# Designing a nanobody against a CdiI immunity protein

The target was a CdiI immunity protein domain-containing protein from Enterobacterales.

Target sequence, possibly a single domain: MFIVYLWDKVVGESITALEDFPGNESFLIRDDRCRYPLLSELSNCDMEIFSDEQLGELREEISNLMRYELSGQDVQDYLLSVIALIDQADSDSKSILFSPF

Starting nanobody, numbered sequentially along the chain: QVQLQESGGGLVQAGGSLRLSCAKSGRYLIFLARGWFRQAPGKEREFVAAINLNDDSTNYADSVKGRFTILRDKGMNTAYLQMNSLEPEDTAVYYCAANLVGSFRPSSFRFWGQGTQVTVSS

Co-folded model of the target and the binder:
Amino acid sequence: MFIVYLWDKVVGESITALEDFPGNESFLIRDDRCRYPLLSELSNCDMEIFSDEQLGELREEISNLMRYELSGQDVQDYLLSVIALIDQADSDSKSILFSPF
Amino acid sequence: QVQLQESGGGLVQAGGSLRLSCAKSGRYLIFLARGWFRQAPGKEREFVAAINLNDDSTNYADSVKGRFTILRDKGMNTAYLQMNSLEPEDTAVYYCAANLVGSFRPSSFRFWGQGTQVTVSS
């Protein structure tokens, strides 16, 4: 399971996190590098941090998951919450951290 | 869709009490700050009270100190505004609000309910 954090890179601490969604690695990890260059970097073995210009790209990839790849109300609600966290990070010049630990 | 939903508004006599509730209707977001604002007819919306859900610190507008208390449940889902010693000047639409980062600055509140009317008759 990934925990998704609003992350402060300067201090090296989380500001907040989304509520748990067990099994989210099954839809967050993508193997199509052309369509999902950022989400394809996710793995169960490493943390990934996205910042700055990547936040707009990440937001679009999450939106494309919702629009074209995935259905189900619970997954849609979760991905909307991921988008809200990305928007907060962008507004505050913070980062998004995906942690499999 | 994430929403905040107010309840508990209504008509009350001066000197009376009301408790407003604000429930989180949405999943996966953790709101670290919850607040209450109000707007009387012909006036700008004003800050009333806020609470940080990490440390339970609070802030109140001077006009409500000692009369209003912001409260929360254990599970971070519901915030309350206990309003005592109500005055006709407290008549307004009351809005609950929230933010993800725990700030008390009014500009930081990015999530809003639709509002509930509180009317205090003399």

All structures and outcomes described here were computed from models of the binding interface, and none was measured.

## CDR3 beside the target's Gln88

Trial 1 made the swap Leu100Thr in the binder's CDR3, and it was predicted to bind far worse than the starting design, which served as the first reference. Leu100 had rested against Gln88 on a target helix, whereas the threonine variant could not be placed reliably on the target. Threonine is shorter, more polar and branched close to the backbone, so it probably could not supply the same nonpolar surface.

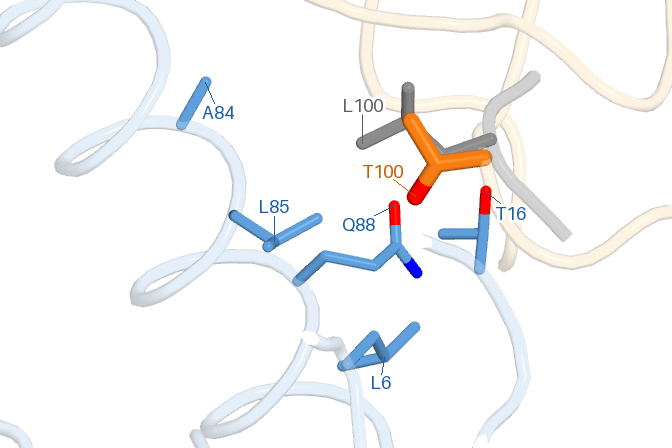
Leu100Thr, with the old side chain in gray, the new one in orange, and target residues including Ala84, Leu85 and Gln88 in blue. In every panel, a dashed line is a polar contact in that particular model; a bond that most other predictions lack is treated as absent in the text.

## The aromatic site of CDR1

In trial 2, Tyr28His in CDR1 was predicted to impair binding. Tyr28 had lain against the target's Phe21, Asp77 and Tyr78, with its backbone hydrogen-bonded to that of target Glu19. Histidine kept these contacts and added a backbone hydrogen bond to Glu19. Its smaller, more polar ring may have been a poorer partner for the aromatic neighbors.

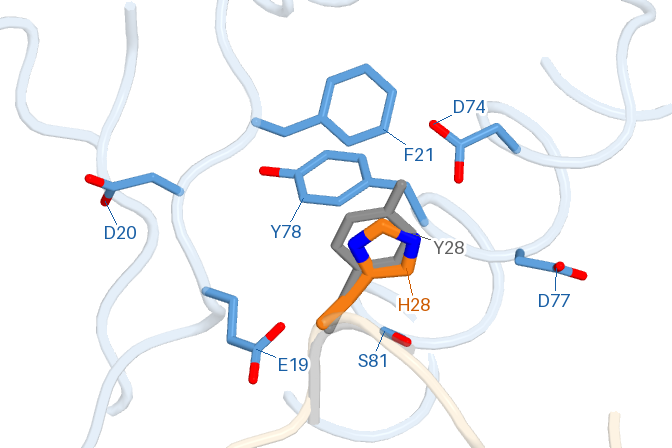
Tyr28His among target residues including Glu19, Phe21, Asp77 and Tyr78.

Trial 3 tested Tyr28Phe, and predicted affinity increased greatly, making this design the new reference. Phenylalanine made the same contacts as histidine, including the added hydrogen bond to target Glu19, so that bond alone could not explain the gain. The likelier cause was the ring itself. Removing tyrosine's hydroxyl left a fully nonpolar aromatic group beside the target's Phe21 and Tyr78, with no polar atom to pull away from water.

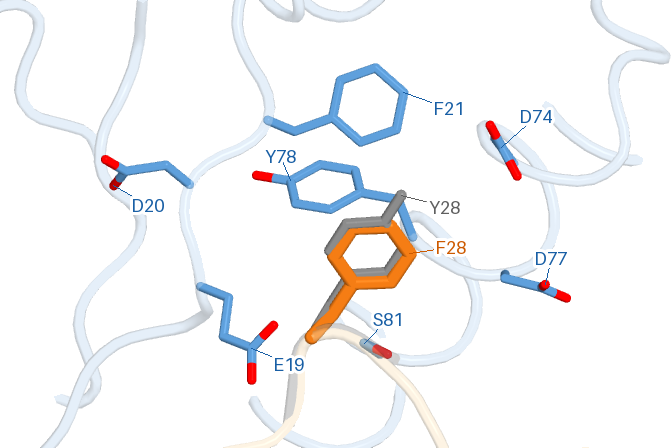
Tyr28Phe among target residues including Glu19, Phe21, Asp77 and Tyr78.

## The nonpolar side chains of CDR3 and CDR1

Leu100Lys, in trial 4, was predicted to be very harmful relative to the Phe28 reference. Where leucine had met the target's Gln88, lysine left the complex without a dependable arrangement. Lysine has ample length but ends in a charge that is costly to bury. Together with the threonine result, this suggested that the position needed nonpolar character as well as reach.

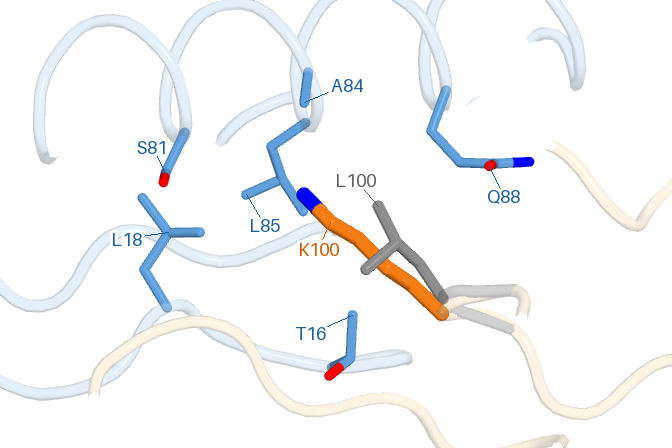
Leu100Lys laid onto the earlier design's pose, near the target's Ala84, Leu85 and Gln88.

Trial 5 introduced Leu32Glu in CDR1, and predicted affinity decreased sharply. Leu32 had only grazed Ile15 and Thr16 on a target strand. Glutamate formed a hydrogen bond to Thr16, and the binder's Phe111 gained contact with target Ala84. The new bond plausibly failed to repay the cost of stripping water from a carboxylate next to the nonpolar Ile15.

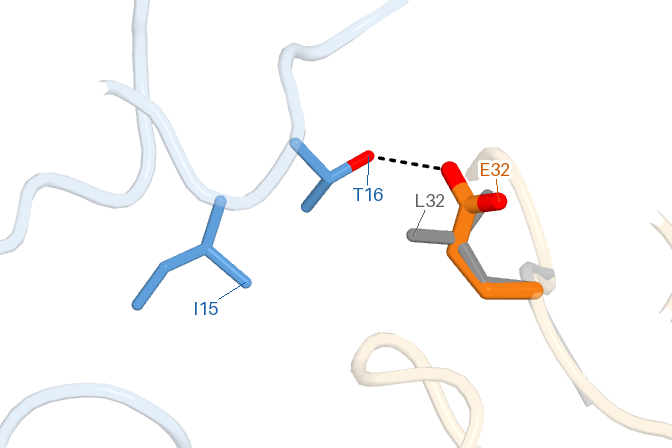
Leu32Glu beside the target's Ile15 and Thr16.

With Phe28Leu in trial 6, the nanobody was predicted to bind far worse. The phenyl ring had sat against the target's Phe21, Asp77 and Tyr78, but no trustworthy binding geometry emerged with leucine. Since leucine is also hydrophobic, this site appeared to depend on the size and flat face of an aromatic ring.

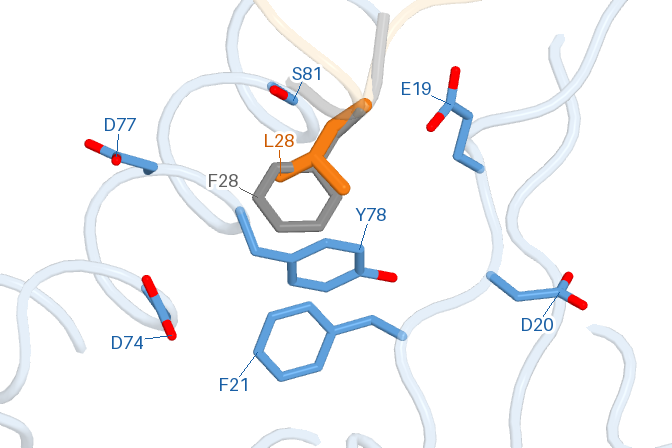
Phe28Leu among target residues including Phe21, Asp77 and Tyr78.

Trial 7, Leu29Arg in CDR1, was predicted to impair binding severely. Leu29 had covered Ser81 and Ala84 on the target helix, and the arginine variant's position on the target was uncertain. Such small residues let a neighboring side chain come close to the helix, which probably suited a compact leucine better than a long, charged arginine.

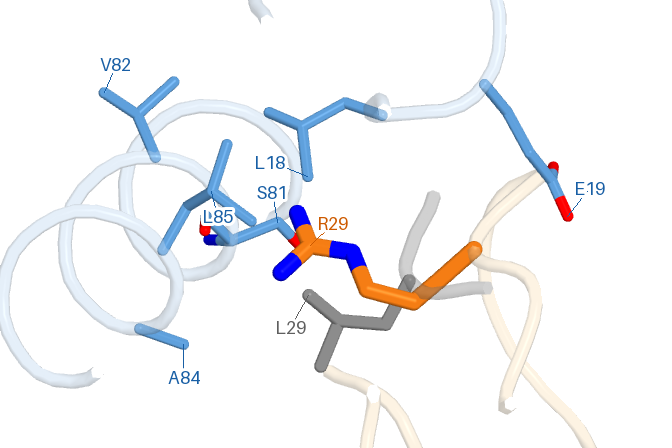
Leu29Arg laid onto the earlier design's pose, near the target's Leu18, Ser81, Ala84 and Leu85.

In trial 8, Ile30Met in CDR1 brought a large decrease in predicted affinity. Both side chains leaned on the target's Glu19, but the binder's framework residue Lys24 lost its salt bridge to that glutamate. Meanwhile, binder Phe28 and Phe111 gained packing with target Glu19 and Ala84, respectively, and binder Arg110 gained a salt bridge to target Asp92. These mixed changes did not explain so large a loss, although flexible methionine may have supported the loop less well than branched isoleucine.

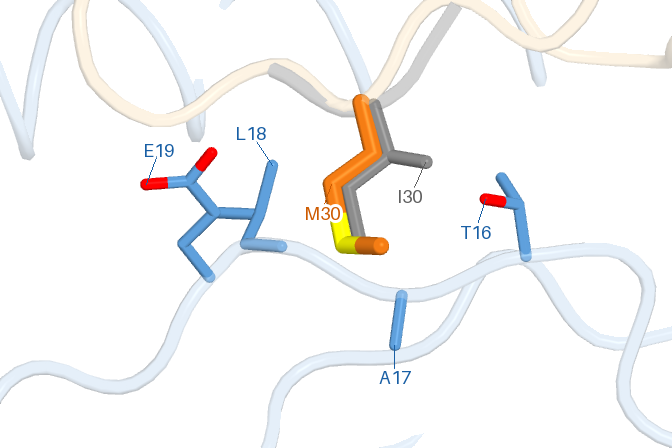
Ile30Met beside the target's Thr16, Ala17, Leu18 and Glu19.

## CDR3 along the target helix, and the neighboring loops

Trial 9 combined Ser57Arg + Val101Leu + Arg110Leu and was predicted to improve binding, so all three swaps entered the reference. Position 57, in CDR2, made no lasting target contact as either serine or arginine. In CDR3, Val101 had touched the target's Ile15 and Gln88, while Leu101 also reached Leu6, Asp92 and Lys94. Arg110 had hydrogen-bonded to target Ser91, whereas Leu110 lay across Asp87, Gln88 and Ser91.

Elsewhere, the binder's Phe28, Leu32 and Leu100 gained packing against target Ser81, Ile15 and Leu85, respectively, and the salt bridge from binder Lys24 to target Glu19 disappeared. A closer overall fit seemed to outweigh the lost polar contacts, but this trial could not assign the gain to any one swap.

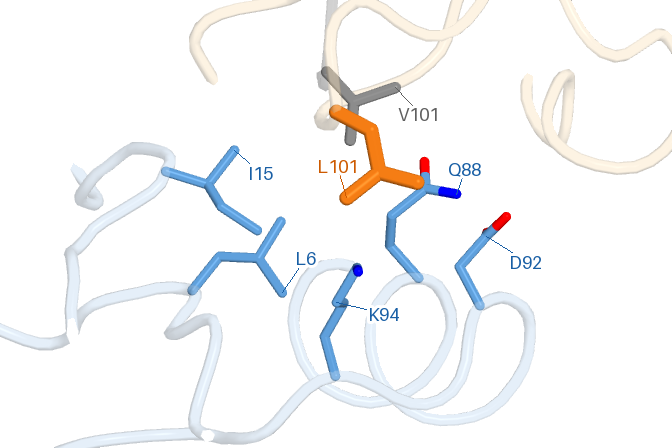
Val101Leu among the target's Leu6, Ile15, Gln88, Asp92 and Lys94.

Ser107Asn in CDR3, tested in trial 10, was predicted to be harmless but of no clear benefit, and it was not carried forward. Serine and asparagine both merely brushed the target's Ser91, and the binder's Gln1 picked up a backbone hydrogen bond to target Asp77. Exchanging small polar residues at the edge of the interface apparently mattered little.

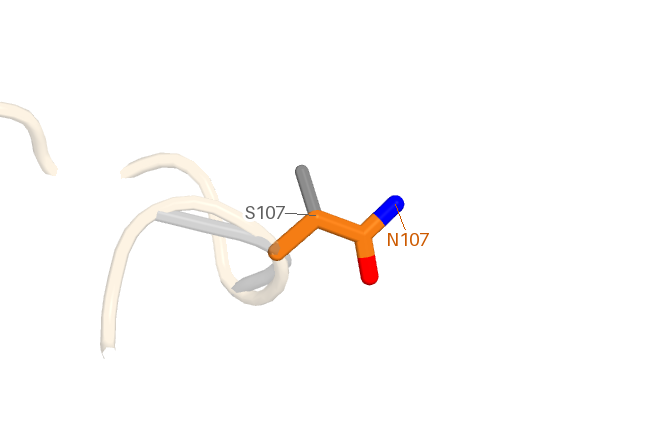
Ser107Asn, with no target residue close enough to be drawn.

Trial 11 made Phe28Ile + Leu110Arg + Phe111Tyr, a combination predicted to bind much worse. In the reference, Phe28 had engaged the target's Phe21, Asp77, Tyr78 and Ser81, Leu110 had covered the helix around Gln88, and Phe111 had met target Ala84. The variant yielded no reliable complex. Loss of the ring at position 28 was a reasonable suspect, given trial 6, but the added charge and hydroxyl in CDR3 could also have contributed.

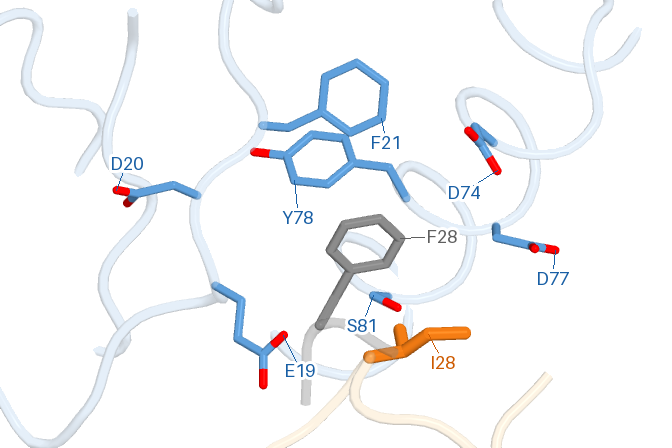
Phe28Ile laid onto the earlier design's pose, near the target's Phe21, Asp77, Tyr78 and Ser81.

In trial 12, Asn99Tyr in CDR3 was predicted to be very harmful. Asn99 had made only glancing contact with the target's Gln88, yet tyrosine left the binding mode unresolved. So slight a contact did not account for the result. The bulky ring may have crowded the interface or reshaped the loop that presented the binder's Leu100.

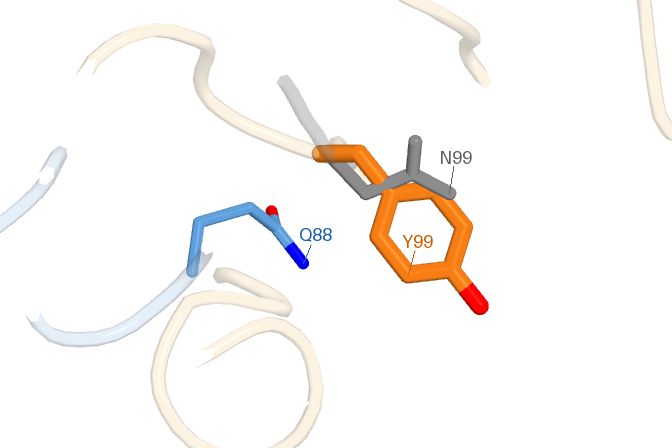
Asn99Tyr laid onto the earlier design's pose, beside the target's Gln88.

Trial 13 tested the reversion Leu101Val, and predicted affinity increased, so valine returned to the reference. It kept leucine's contacts with the target's Leu6, Ile15, Gln88, Asp92 and Lys94, while binder Ser107 gained a backbone hydrogen bond to target Ser91. The wider contacts seen in trial 9 therefore had not required leucine, and the smaller valine may have let the loop settle more comfortably. By inference, that earlier gain came from Ser57Arg, Arg110Leu or both, with position 110 the likelier source because it touched the target.

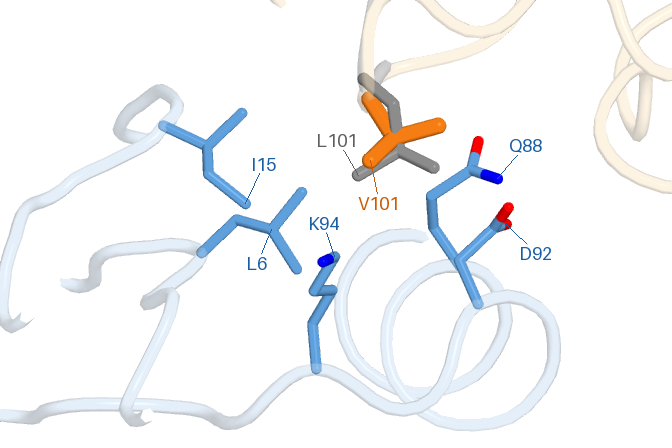
Leu101Val among the target's Leu6, Ile15, Gln88, Asp92 and Lys94.

## The joint surface of CDR1 and CDR3

Ile30Ser + Leu100Asn + Phe111Leu, in trial 14, was predicted to impair binding greatly. Ile30 had rested on target Glu19 and Phe111 on target Ala84, while Leu100 had contacted the target's Leu85 and Gln88, with a backbone hydrogen bond to the latter. No credible placement was found for the variant. Each swap removed nonpolar surface, and Leu100Asn echoed the earlier polar swaps at that position, but their effects could not be separated.

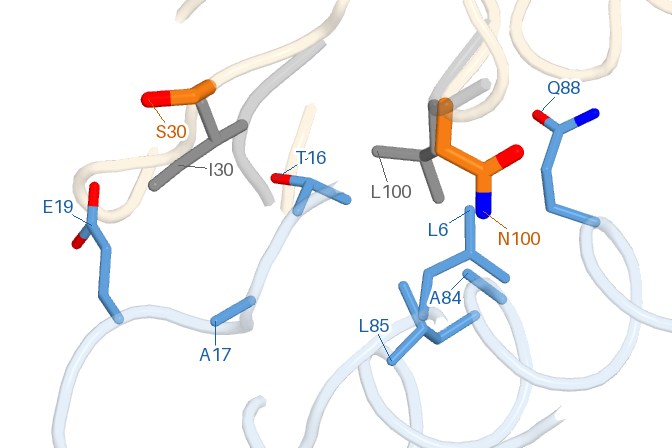
Leu100Asn + Ile30Ser laid onto the earlier design's pose, near the target's Glu19, Ala84, Leu85 and Gln88.

Trial 15 joined Ile30Met + Asn99His + Leu110Phe, and predicted affinity decreased steeply. The original residues had met target Glu19, the edge of Gln88, and the helix surface from Asp87 to Ser91, respectively. The new complex was too uncertain for its contacts to be read. Ile30Met had already been unfavorable alone in an earlier reference, so the rings at positions 99 and 110 could not be judged individually.

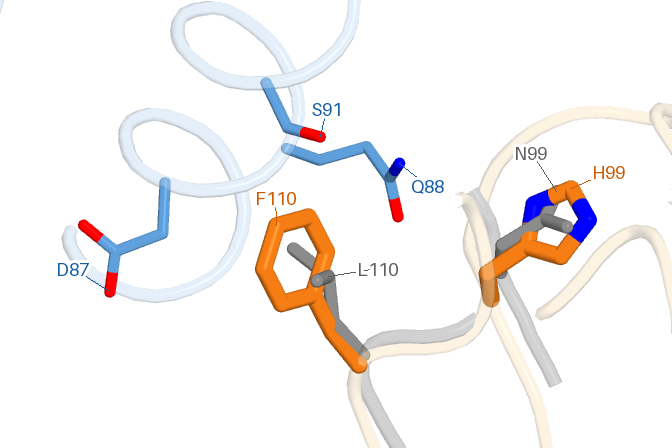
Leu110Phe + Asn99His near the target's Asp87, Gln88 and Ser91.

In trial 16, Leu29Ser + Asn99Ser + Leu110His was predicted to bind far worse. Leu29 had covered the target's Ser81 and Ala84, Asn99 had skimmed Gln88, and Leu110 had spanned Asp87, Gln88 and Ser91. The variant had no well-defined position on the target. Replacing both leucines with polar residues plausibly loosened the hold on separate stretches of the helix, though no single swap could be blamed.

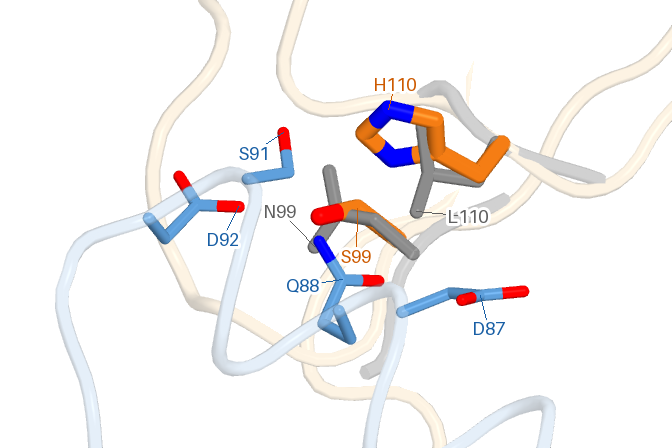
Leu110His + Asn99Ser laid onto the earlier design's pose, near the target's Asp87, Gln88, Ser91 and Asp92.

## The whole interface

The best design was the reference from trial 13. It carried Tyr28Phe + Ser57Arg + Arg110Leu and was predicted to bind far better than the starting nanobody.

Final sequence: QVQLQESGGGLVQAGGSLRLSCAKSGRFLIFLARGWFRQAPGKEREFVAAINLNDDRTNYADSVKGRFTILRDKGMNTAYLQMNSLEPEDTAVYYCAANLVGSFRPSSFLFWGQGTQVTVSS

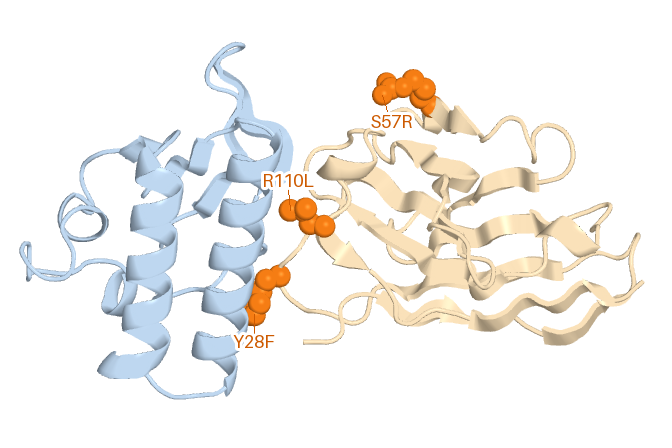
The final complex, with the target in pale blue, the binder in pale orange, and the side chains that differ from the start as orange spheres.

In CDR1, the predictions favored a nonpolar aromatic ring at position 28, set against the target's Phe21 and Tyr78, where phenylalanine surpassed tyrosine, histidine and leucine. They also favored keeping the aliphatic Leu29, Ile30 and Leu32 around it. The binder's Arg27 formed salt bridges with target Asp74 and Asp77, although no swap tested their importance.

In CDR3, the predictions favored nonpolar side chains of moderate size around the target's Gln88: leucine at 100, valine over leucine at 101, and probably leucine at 110. The binder's Phe111 covered target Ala84, and its Arg105 and Ser108 made polar contacts with target Asp92, but none of these was varied alone. Position 107 tolerated asparagine.

The changes to avoid, according to these models, were charges at binder positions 29, 32 and 100, a small polar residue at 100, methionine at 30, a bulky ring at 99, and loss of the phenyl ring at 28. Overall, the predictions favored well-fitted nonpolar surface, and an added hydrogen bond or salt bridge did not by itself signal higher predicted affinity.